Interviewer: The starting design is a 63-residue minibinder: NSDNSDFLIFIMMMNAKGFTDDDVAEFFSLGDSEKRAEFIKKKMENMDPEERKKAKKILKELQ

Its target is a bacterial PIN domain-containing protein: MNKPIILDTSAFISLGNIDDSNYEKARSIGKNIEEKRLNIVVPGEIFTEIINVVGRKIGHKAAILQSEKILKSESFTISETTHQIRMDALEKFTRQPKSVSYTDCIVMAFADEYETKEIFGFDGAFRKNGYVRFGIDKDKTVLPR

Backbone model:
């Protein structure tokens, strides 16, 4: 299986809070990704959000160390948001209700770019737009918007 | 594989109070997994009981 999984911030937020209703699922999914050595693509905007969260919750030194670890890691691919991806995300955004962020649309545009439907994230908008929330959605069900 | 374990330790440190920014730096300066495990054990011994429970739960999930 060569298709990557696109990381969304919601997965990281749930992993960072043991009291989050999705914490246990996020931990189980993360373990499965590790055990199967699946590829994770991290959009640049998601990388930035993750480092800012670490800085806020732990501290500046931890944020430096985390950024170094992720940027030097062979397990994560940090992918640049190109102009084409931004335009694709904009097209998706125009068709979404106001509750769906542009960042969610960036994640979906990365999924399209990498020819995968697999997203590590919990937002229902992913399923509604025909993506698979990895480890959550049991079928590859496409739901029209 | 070791990269995922390092990431999960950051998750533990975000969830359980009792780790400082300096503790994170010291943990990663240790190159040996036995020394890292001993460092965590010592920090947990000095935690409030409730925070220690959180740290133990997260560490079990790493195994």
């Amino acid at each position: 299986m060569n298709k990557p999984i696109i990381l969304d911030t919601s997965a990281f937020i749930s992993l960072g809070n043991i009291d989050d209703s999705n914490y246990e699922k996020a931990r189980s999914i993360g373990k499965n990704i590790e055990e199967k050595r699946l590829n994770i693509v991290v959009p640049g905007e998601i990388f930035t959000e993750i480092i800012n969260v670490v800085g806020r919750k732990i501290g500046h030194k931890a944020a430096i160390l985390q950024s170094e670890k992720i940027l030097k890691s062979e397990s994560f691919t940090i992918s640049e948001t190109t102009h084409q991806i931004r335009m694709d995300a904009l097209e998706k955004f125009t068709r979404q209700p106001k509750s769906v962020s542009y960042t969610d649309c960036i994640v979906m545009a990365f999924a399209d770019e990498y020819e995968t439907k697999e997203i590590f994230g919990f937002d229902g908008a992913f399923r509604k737009n025909g993506y698979v929330r990895f480890g959550i959605d049991k079928d590859k069900t496409v739901l029209p918007r | 594989n070791s990269d995922n374990s390092d990431f999960l330790i950051f998750i533990m440190m975000m969830n359980a109070k009792g780790f400082t920014d300096d503790d994170v730096a010291e943990f990663f300066s240790l190159g040996d997994s036995e020394k890292r495990a001993e460092f965590i054990k010592k920090k947990m011994e000095n935690m409030d009981p409730e925070e220690r429970k959180k740290a133990k739960k997260i560490l079990k999930e790493l195994q």

How does the binder sit?

Designer: Its first helix lays Phe7, Phe10, Ile11 and Met14 against a largely hydrophobic surface that includes the target's Phe12, Leu15, Ile58 and Leu65. The second helix runs past the target's Lys61 and Lys69, and the fourth meets its Ile18 and Arg27. All the structures and binding outcomes we discuss are computed predictions, not measurements.

Interviewer: True or false: the first swap, M12L, strengthens binding.

Designer: True, predicted binding improves. Neither methionine nor leucine at this first-helix position touches the target consistently, so the contacts don't explain the gain. Leu12 enters the baseline, our best design so far.

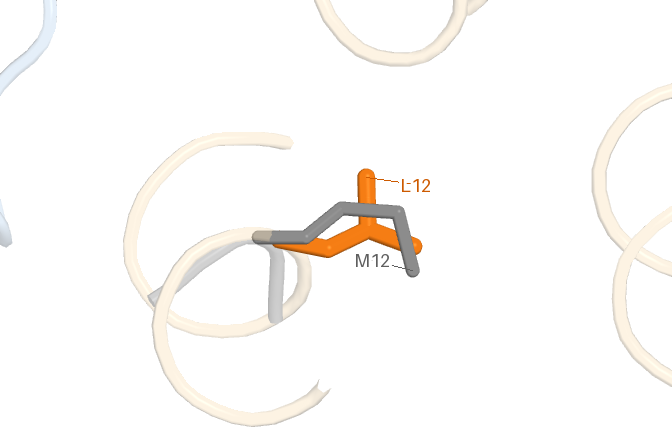
M12L, with no target residue near enough to draw; close-ups show old side chains in gray, new ones in orange and target residues in blue. Here and below, any dashes link polar atoms that lie close in one sampled model; some don't hold up in repeat predictions, and the text doesn't count them.

Interviewer: Is N4I an improvement or a regression over that baseline?

Designer: A large predicted improvement, and it stays. Asn4, early in the first helix, hydrogen-bonds to the target's Glu34. Isoleucine gives up that bond but nestles against Gly30, Ile33, Glu34 and Phe76, and the binder shifts position. A hydrophobic side chain seems to make better use of this partly nonpolar patch.

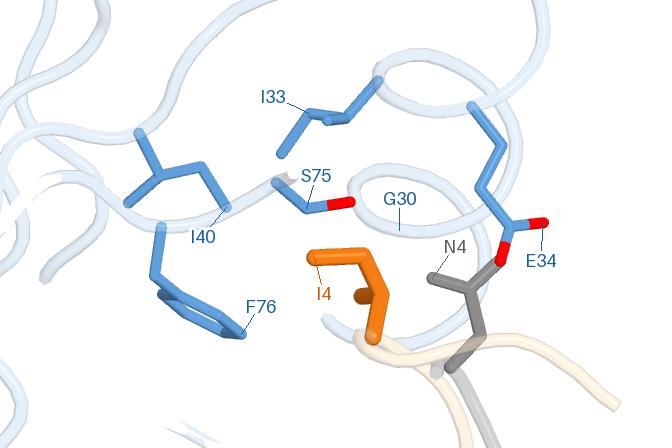
N4I, with the old binder laid onto the new pose, near target Gly30, Ile33, Glu34 and Phe76.

Interviewer: Could I11A cost the binder some of its grip?

Designer: No, the modelled grip tightens, so we keep it. Ile11 touches the target's Phe12, while the smaller alanine touches both Phe12 and Leu15. The binder's Phe7, Leu8 and Phe10 also gain contacts with that pair. Less bulk probably lets the first helix settle closer.

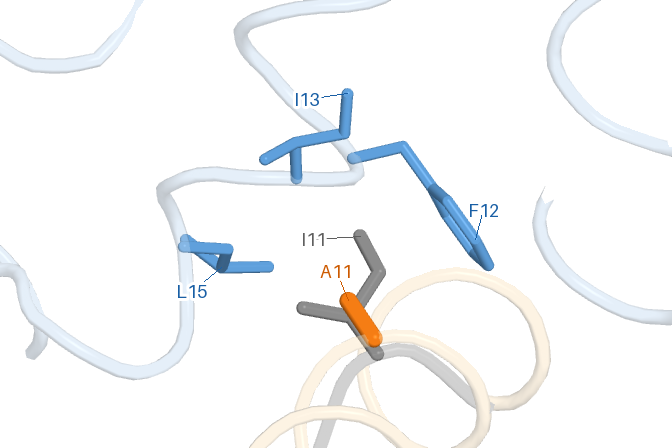
I11A beside target Phe12, Ile13 and Leu15.

Interviewer: True or false: F10M, next door, strengthens binding.

Designer: True, computed binding improves, and Met10 is carried forward. The phenylalanine lies against the target's Phe12, Ala62, Leu65, Gln66 and Lys69. Methionine keeps only Phe12 and Gln66 but reaches Val54. A flexible chain may fit this hollow better than a rigid ring, even while touching less.

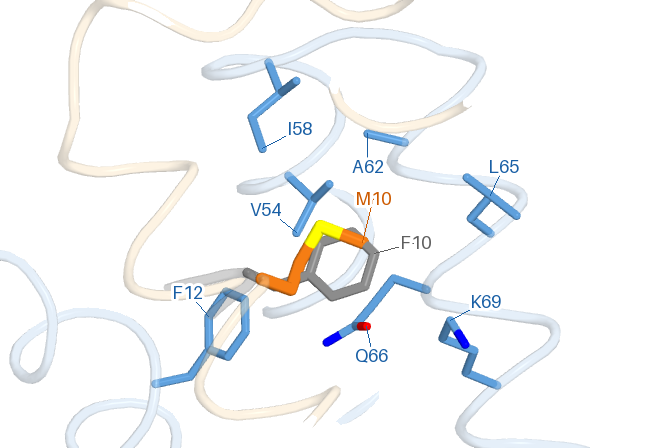
F10M among target Phe12, Val54, Ala62, Leu65, Gln66 and Lys69.

Interviewer: How does A11V compare with the baseline?

Designer: It is a large predicted regression, so alanine stays. Valine meets the same target residues, Phe12 and Leu15, so the partners alone don't explain it. Like the original isoleucine, though, it branches next to the backbone, and I infer that the space is too tight for that.

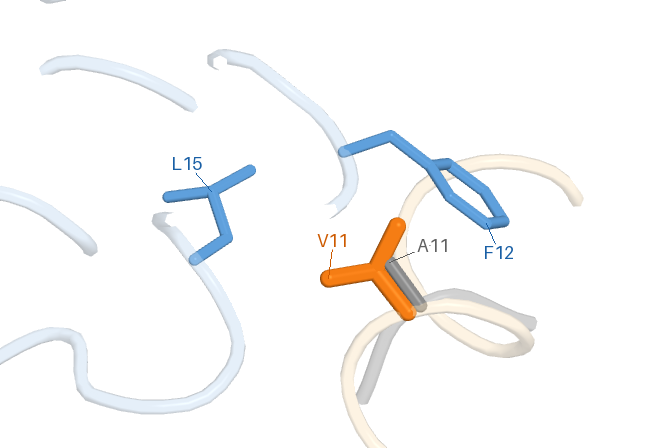
A11V beside target Phe12 and Leu15.

Interviewer: Could D21Y, in the second helix, loosen the grip?

Designer: Yes, the predicted grip loosens greatly, and the swap is dropped. Asp21 sits against the target's Gly59 and Lys61 and hydrogen-bonds to the backbone of His60, Lys61 and Ala62. A short, negative side chain suits the exposed amides at the start of a helix, and tyrosine is unlikely to replace it. The variant has no reliable placement, so I can't describe its contacts.

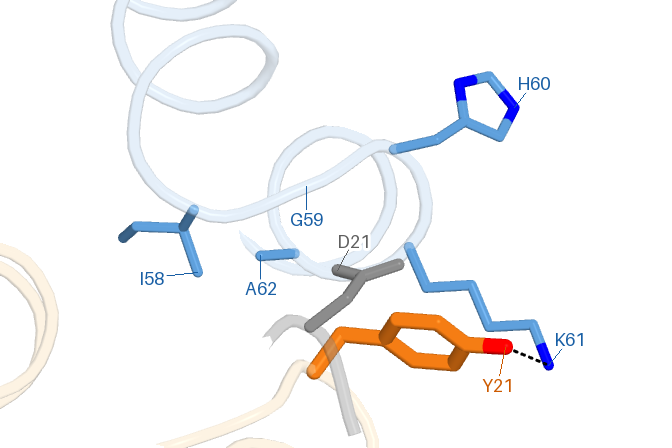
D21Y near target Gly59, His60, Lys61 and Ala62.

Interviewer: True or false: the pair S2T/I4A strengthens binding.

Designer: False; it is expected to weaken, and neither swap is kept. Thr2 still touches the target's Glu34 but loses the serine's hydrogen bond to it. Ala4 stays by Gly30 and Glu34, bonding to the latter through the backbone, but no longer reaches Ile33, Ile40, Ser75 or Phe76. Lost hydrophobic contact is a plausible cause, though either swap could be responsible.

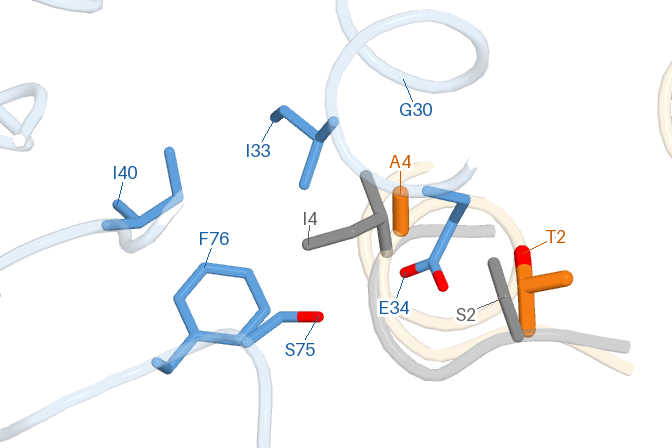
S2T/I4A near target Gly30, Ile33, Glu34, Ile40 and Phe76.

Interviewer: Is K60D, in the fourth helix, an improvement or a regression?

Designer: Neither; it is predicted to perform on par, and the baseline holds. Lys60 forms a salt bridge with the target's Glu24 and contacts Arg27, whereas aspartate only grazes Arg27. That bridge apparently adds little, as is common for charge pairs exposed to water.

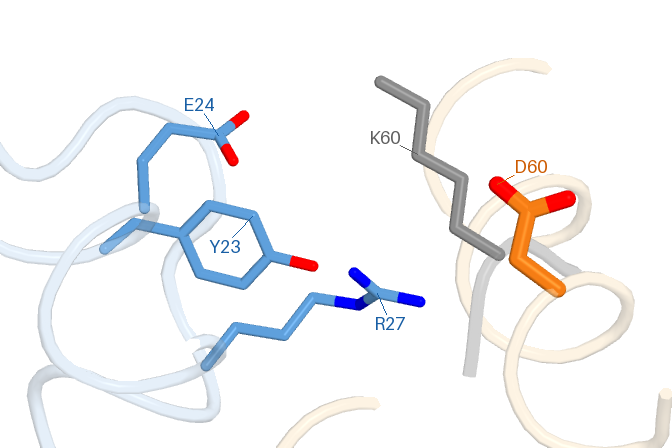
K60D near target Tyr23, Glu24 and Arg27.

Interviewer: Could D21Q cost some grip?

Designer: Yes, the computed grip loosens, so Asp21 remains. Glutamine keeps the hydrogen bonds to the target's His60 and Lys61 backbone and adds contact with Ile58, but loses the bond to Ala62. Being longer and neutral, it probably caps that helix less well than aspartate.

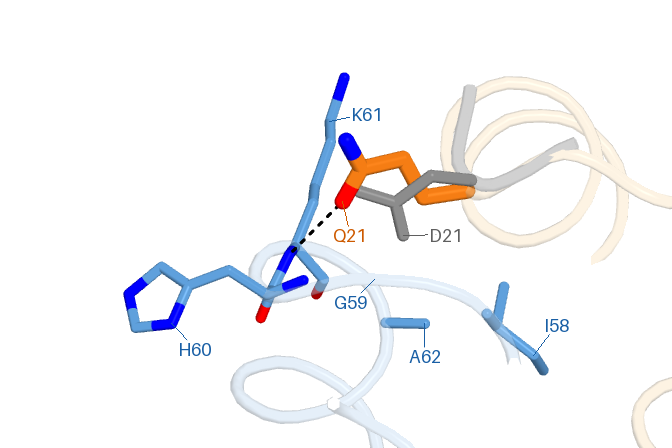
D21Q near target Ile58, Gly59, His60, Lys61 and Ala62.

Interviewer: True or false: E61Y strengthens binding.

Designer: False; predicted binding is essentially unchanged, and we keep the glutamate. In the binder's fourth helix, Glu61 hydrogen-bonds to the target's Tyr23 and forms a salt bridge with Arg27. Tyrosine rests against both instead. Ring contacts may simply make up for the polar ones.

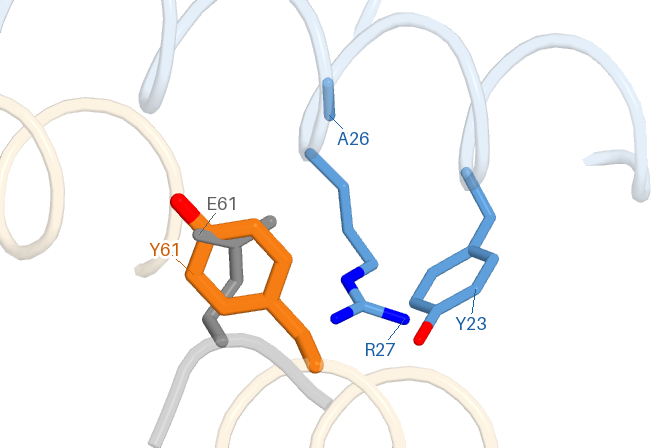
E61Y beside target Tyr23 and Arg27.

Interviewer: Does F28K come out ahead of the baseline or behind it?

Designer: Far behind in the prediction, so Phe28 stays. From the second helix, its ring lies along the target's Lys69, whose side chain has a long nonpolar stem. The new lysine touches Leu65 instead. Removing the ring and bringing a positive charge near Lys69 could both hurt.

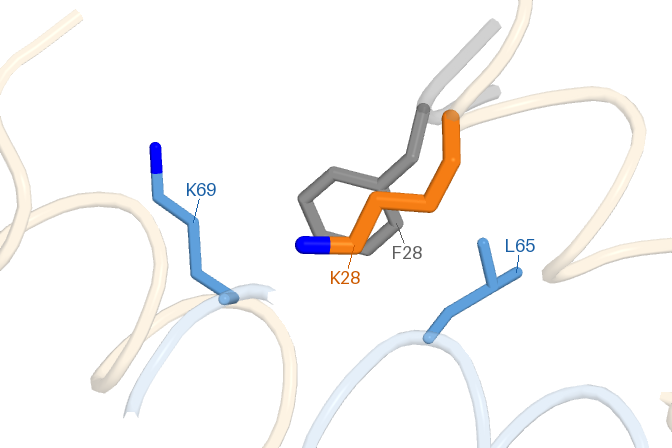
F28K beside target Leu65 and Lys69.

Interviewer: Could D3L weaken the binder's hold?

Designer: Yes, the modelled hold is much weaker, and the swap is discarded. Asp3, at the start of the first helix, hydrogen-bonds to the target's Ser73. Leucine instead meets Lys69, Ile70 and Phe76, with a backbone bond to Glu34. The binder shifts, its Ile4 leaving Phe76 and its Phe7 leaving Ile50. The new hydrophobic contact seems to come at the expense of better ones.

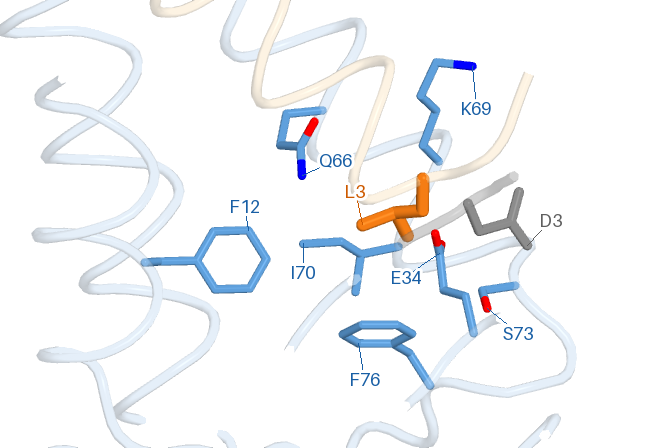
D3L near target Glu34, Lys69, Ile70, Ser73 and Phe76.

Interviewer: True or false: F7L strengthens binding.

Designer: False; predicted binding gets weaker, so Phe7 is retained. Its ring reaches into a pocket made of the target's Leu7, Phe12, Ile50, Ile70 and Phe76. Leucine touches only the phenylalanines. It is still hydrophobic, but probably too small to fill the space.

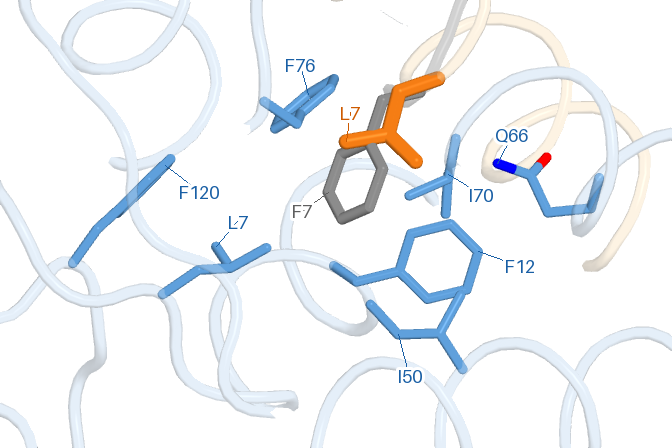
F7L among target Leu7, Phe12, Ile50, Ile70 and Phe76.

Interviewer: Is A11D an improvement or a regression?

Designer: A large computed regression, and Ala11 stays. Aspartate has the same target neighbours, Phe12 and Leu15, which offer its charge no partner, and the binder's Met10 loses contact with Val54. Together with isoleucine and valine, this suggests a site with room for little more than a methyl group.

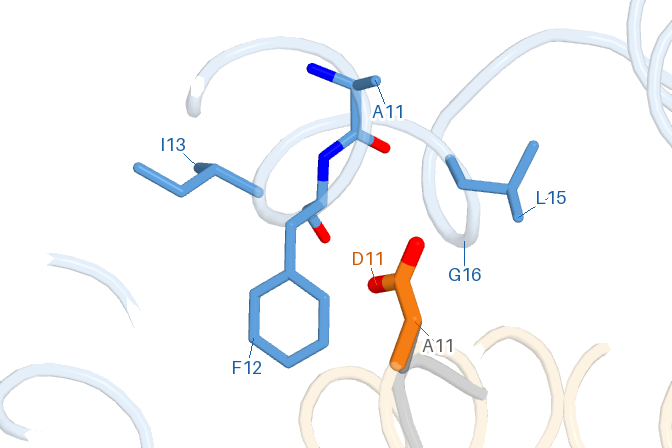
A11D near target Phe12, Ile13, Leu15 and Gly16.

Interviewer: Could D3Q cost any grip?

Designer: Yes, the grip is predicted to loosen, so we stay with Asp3. Glutamine keeps the hydrogen bond to the target's Ser73 and adds another to Ser75, so the contacts don't account for the loss. Both glutamine and leucine remove a negative charge, which may matter at the start of the binder's helix.

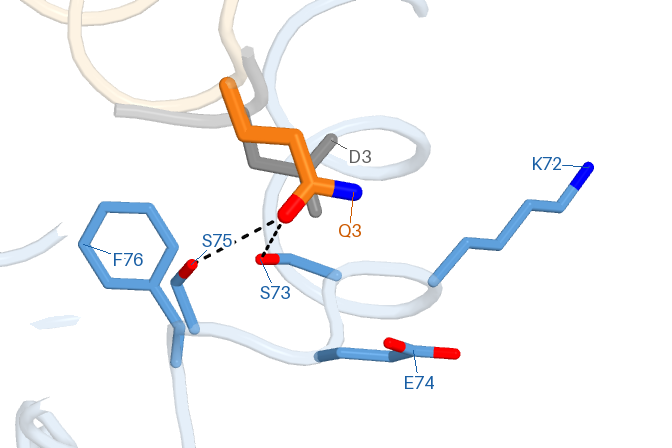
D3Q beside target Ser73, Glu74 and Ser75.

Interviewer: True or false: L8R/A25V strengthens binding.

Designer: True, predicted binding improves, and both swaps join the baseline. In the first helix, Arg8 keeps the leucine's contact with the target's Leu15, adds Gly30 and forms a salt bridge with Glu34, despite lying near the positive Arg27. In the second, Ala25 only brushes the target's Lys61 and Leu65, while valine rests against Lys61. Either could help, and this step can't divide the credit.

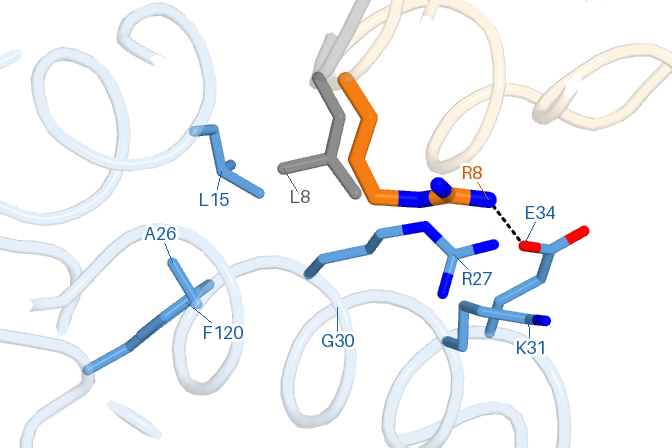
L8R, from the L8R/A25V pair, near target Leu15, Arg27, Gly30 and Glu34.

Interviewer: Is K60R better or worse than this baseline?

Designer: Neither; the prediction puts them level, and lysine stays. Here Lys60 merely sits near the target's like-charged Arg27. Arginine remains close to it, adding a hydrogen bond to Tyr23 and a salt bridge with Glu24. As with aspartate, changing the contacts at this position seems to matter little.

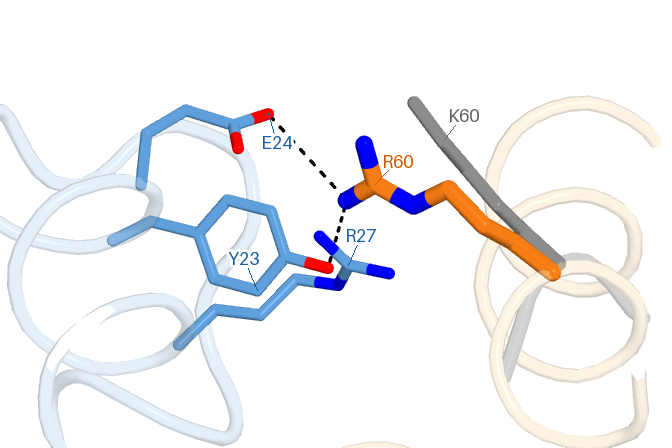
K60R near target Tyr23, Glu24 and Arg27.

Interviewer: Could R8E cost the binder some of its grip?

Designer: Yes, the expected grip loosens sharply, so Arg8 is kept. Glutamate leaves the target's Leu15, Gly30 and Glu34 and forms salt bridges with Arg27 and Lys31. The binder shifts, its Asp3 losing Ser73 and its Ile4 losing Glu34. I infer that the new charge pairs draw the helix out of a better position.

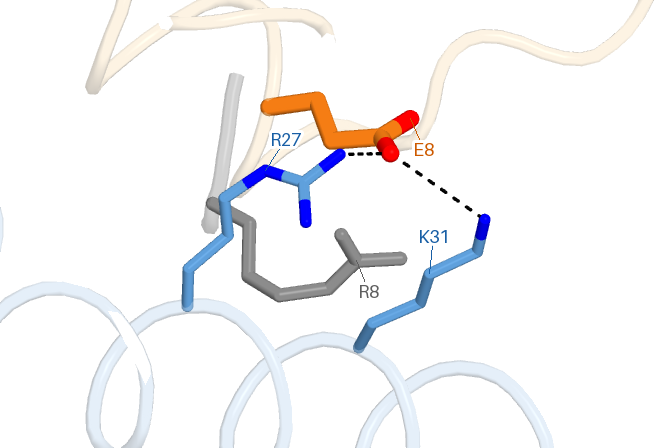
R8E, with the old binder laid onto the new pose, beside target Arg27 and Lys31.

Interviewer: Which design is best overall?

Designer: The one carrying N4I/L8R/F10M/I11A/M12L/A25V, which is predicted to bind far better than the start, with a confidently modelled interface. Its sequence is: NSDISDFRIMALMMNAKGFTDDDVVEFFSLGDSEKRAEFIKKKMENMDPEERKKAKKILKELQ

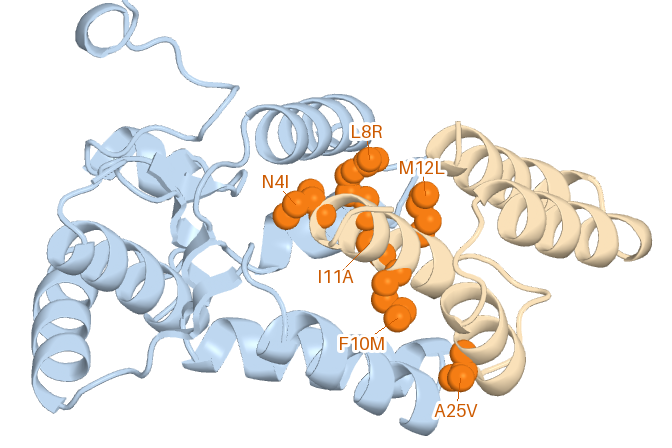
The whole final complex, with the target in pale blue, the binder in pale orange and the side chains that differ from the start as orange spheres.

Interviewer: So what does this target want from a binder?

Designer: The predictions favor a first helix fitted closely to the hydrophobic surface around the target's Phe12. On the binder, that means isoleucine at position 4, a pocket-filling phenylalanine at 7, flexible methionine at 10 and little alanine at 11. Met14 also lies on this surface, though no swap tests it, and Leu12 is favored for unclear reasons.

Around that core, they favor Asp3 by the target's Ser73, Asp21 capping the helix that begins at its His60, and Phe28 along its Lys69. Arg8, reaching the target's Glu34, and Val25 are favored as a pair. Binder positions 60 and 61 tolerate the swaps tried.

They disfavor extra bulk or charge at 11, a smaller side chain at 7, lysine at 28, glutamate at 8, and giving up the aspartates at 3 or 21. Added hydrogen bonds and salt bridges are no guarantee of better predicted binding, especially when they come with a displaced first helix.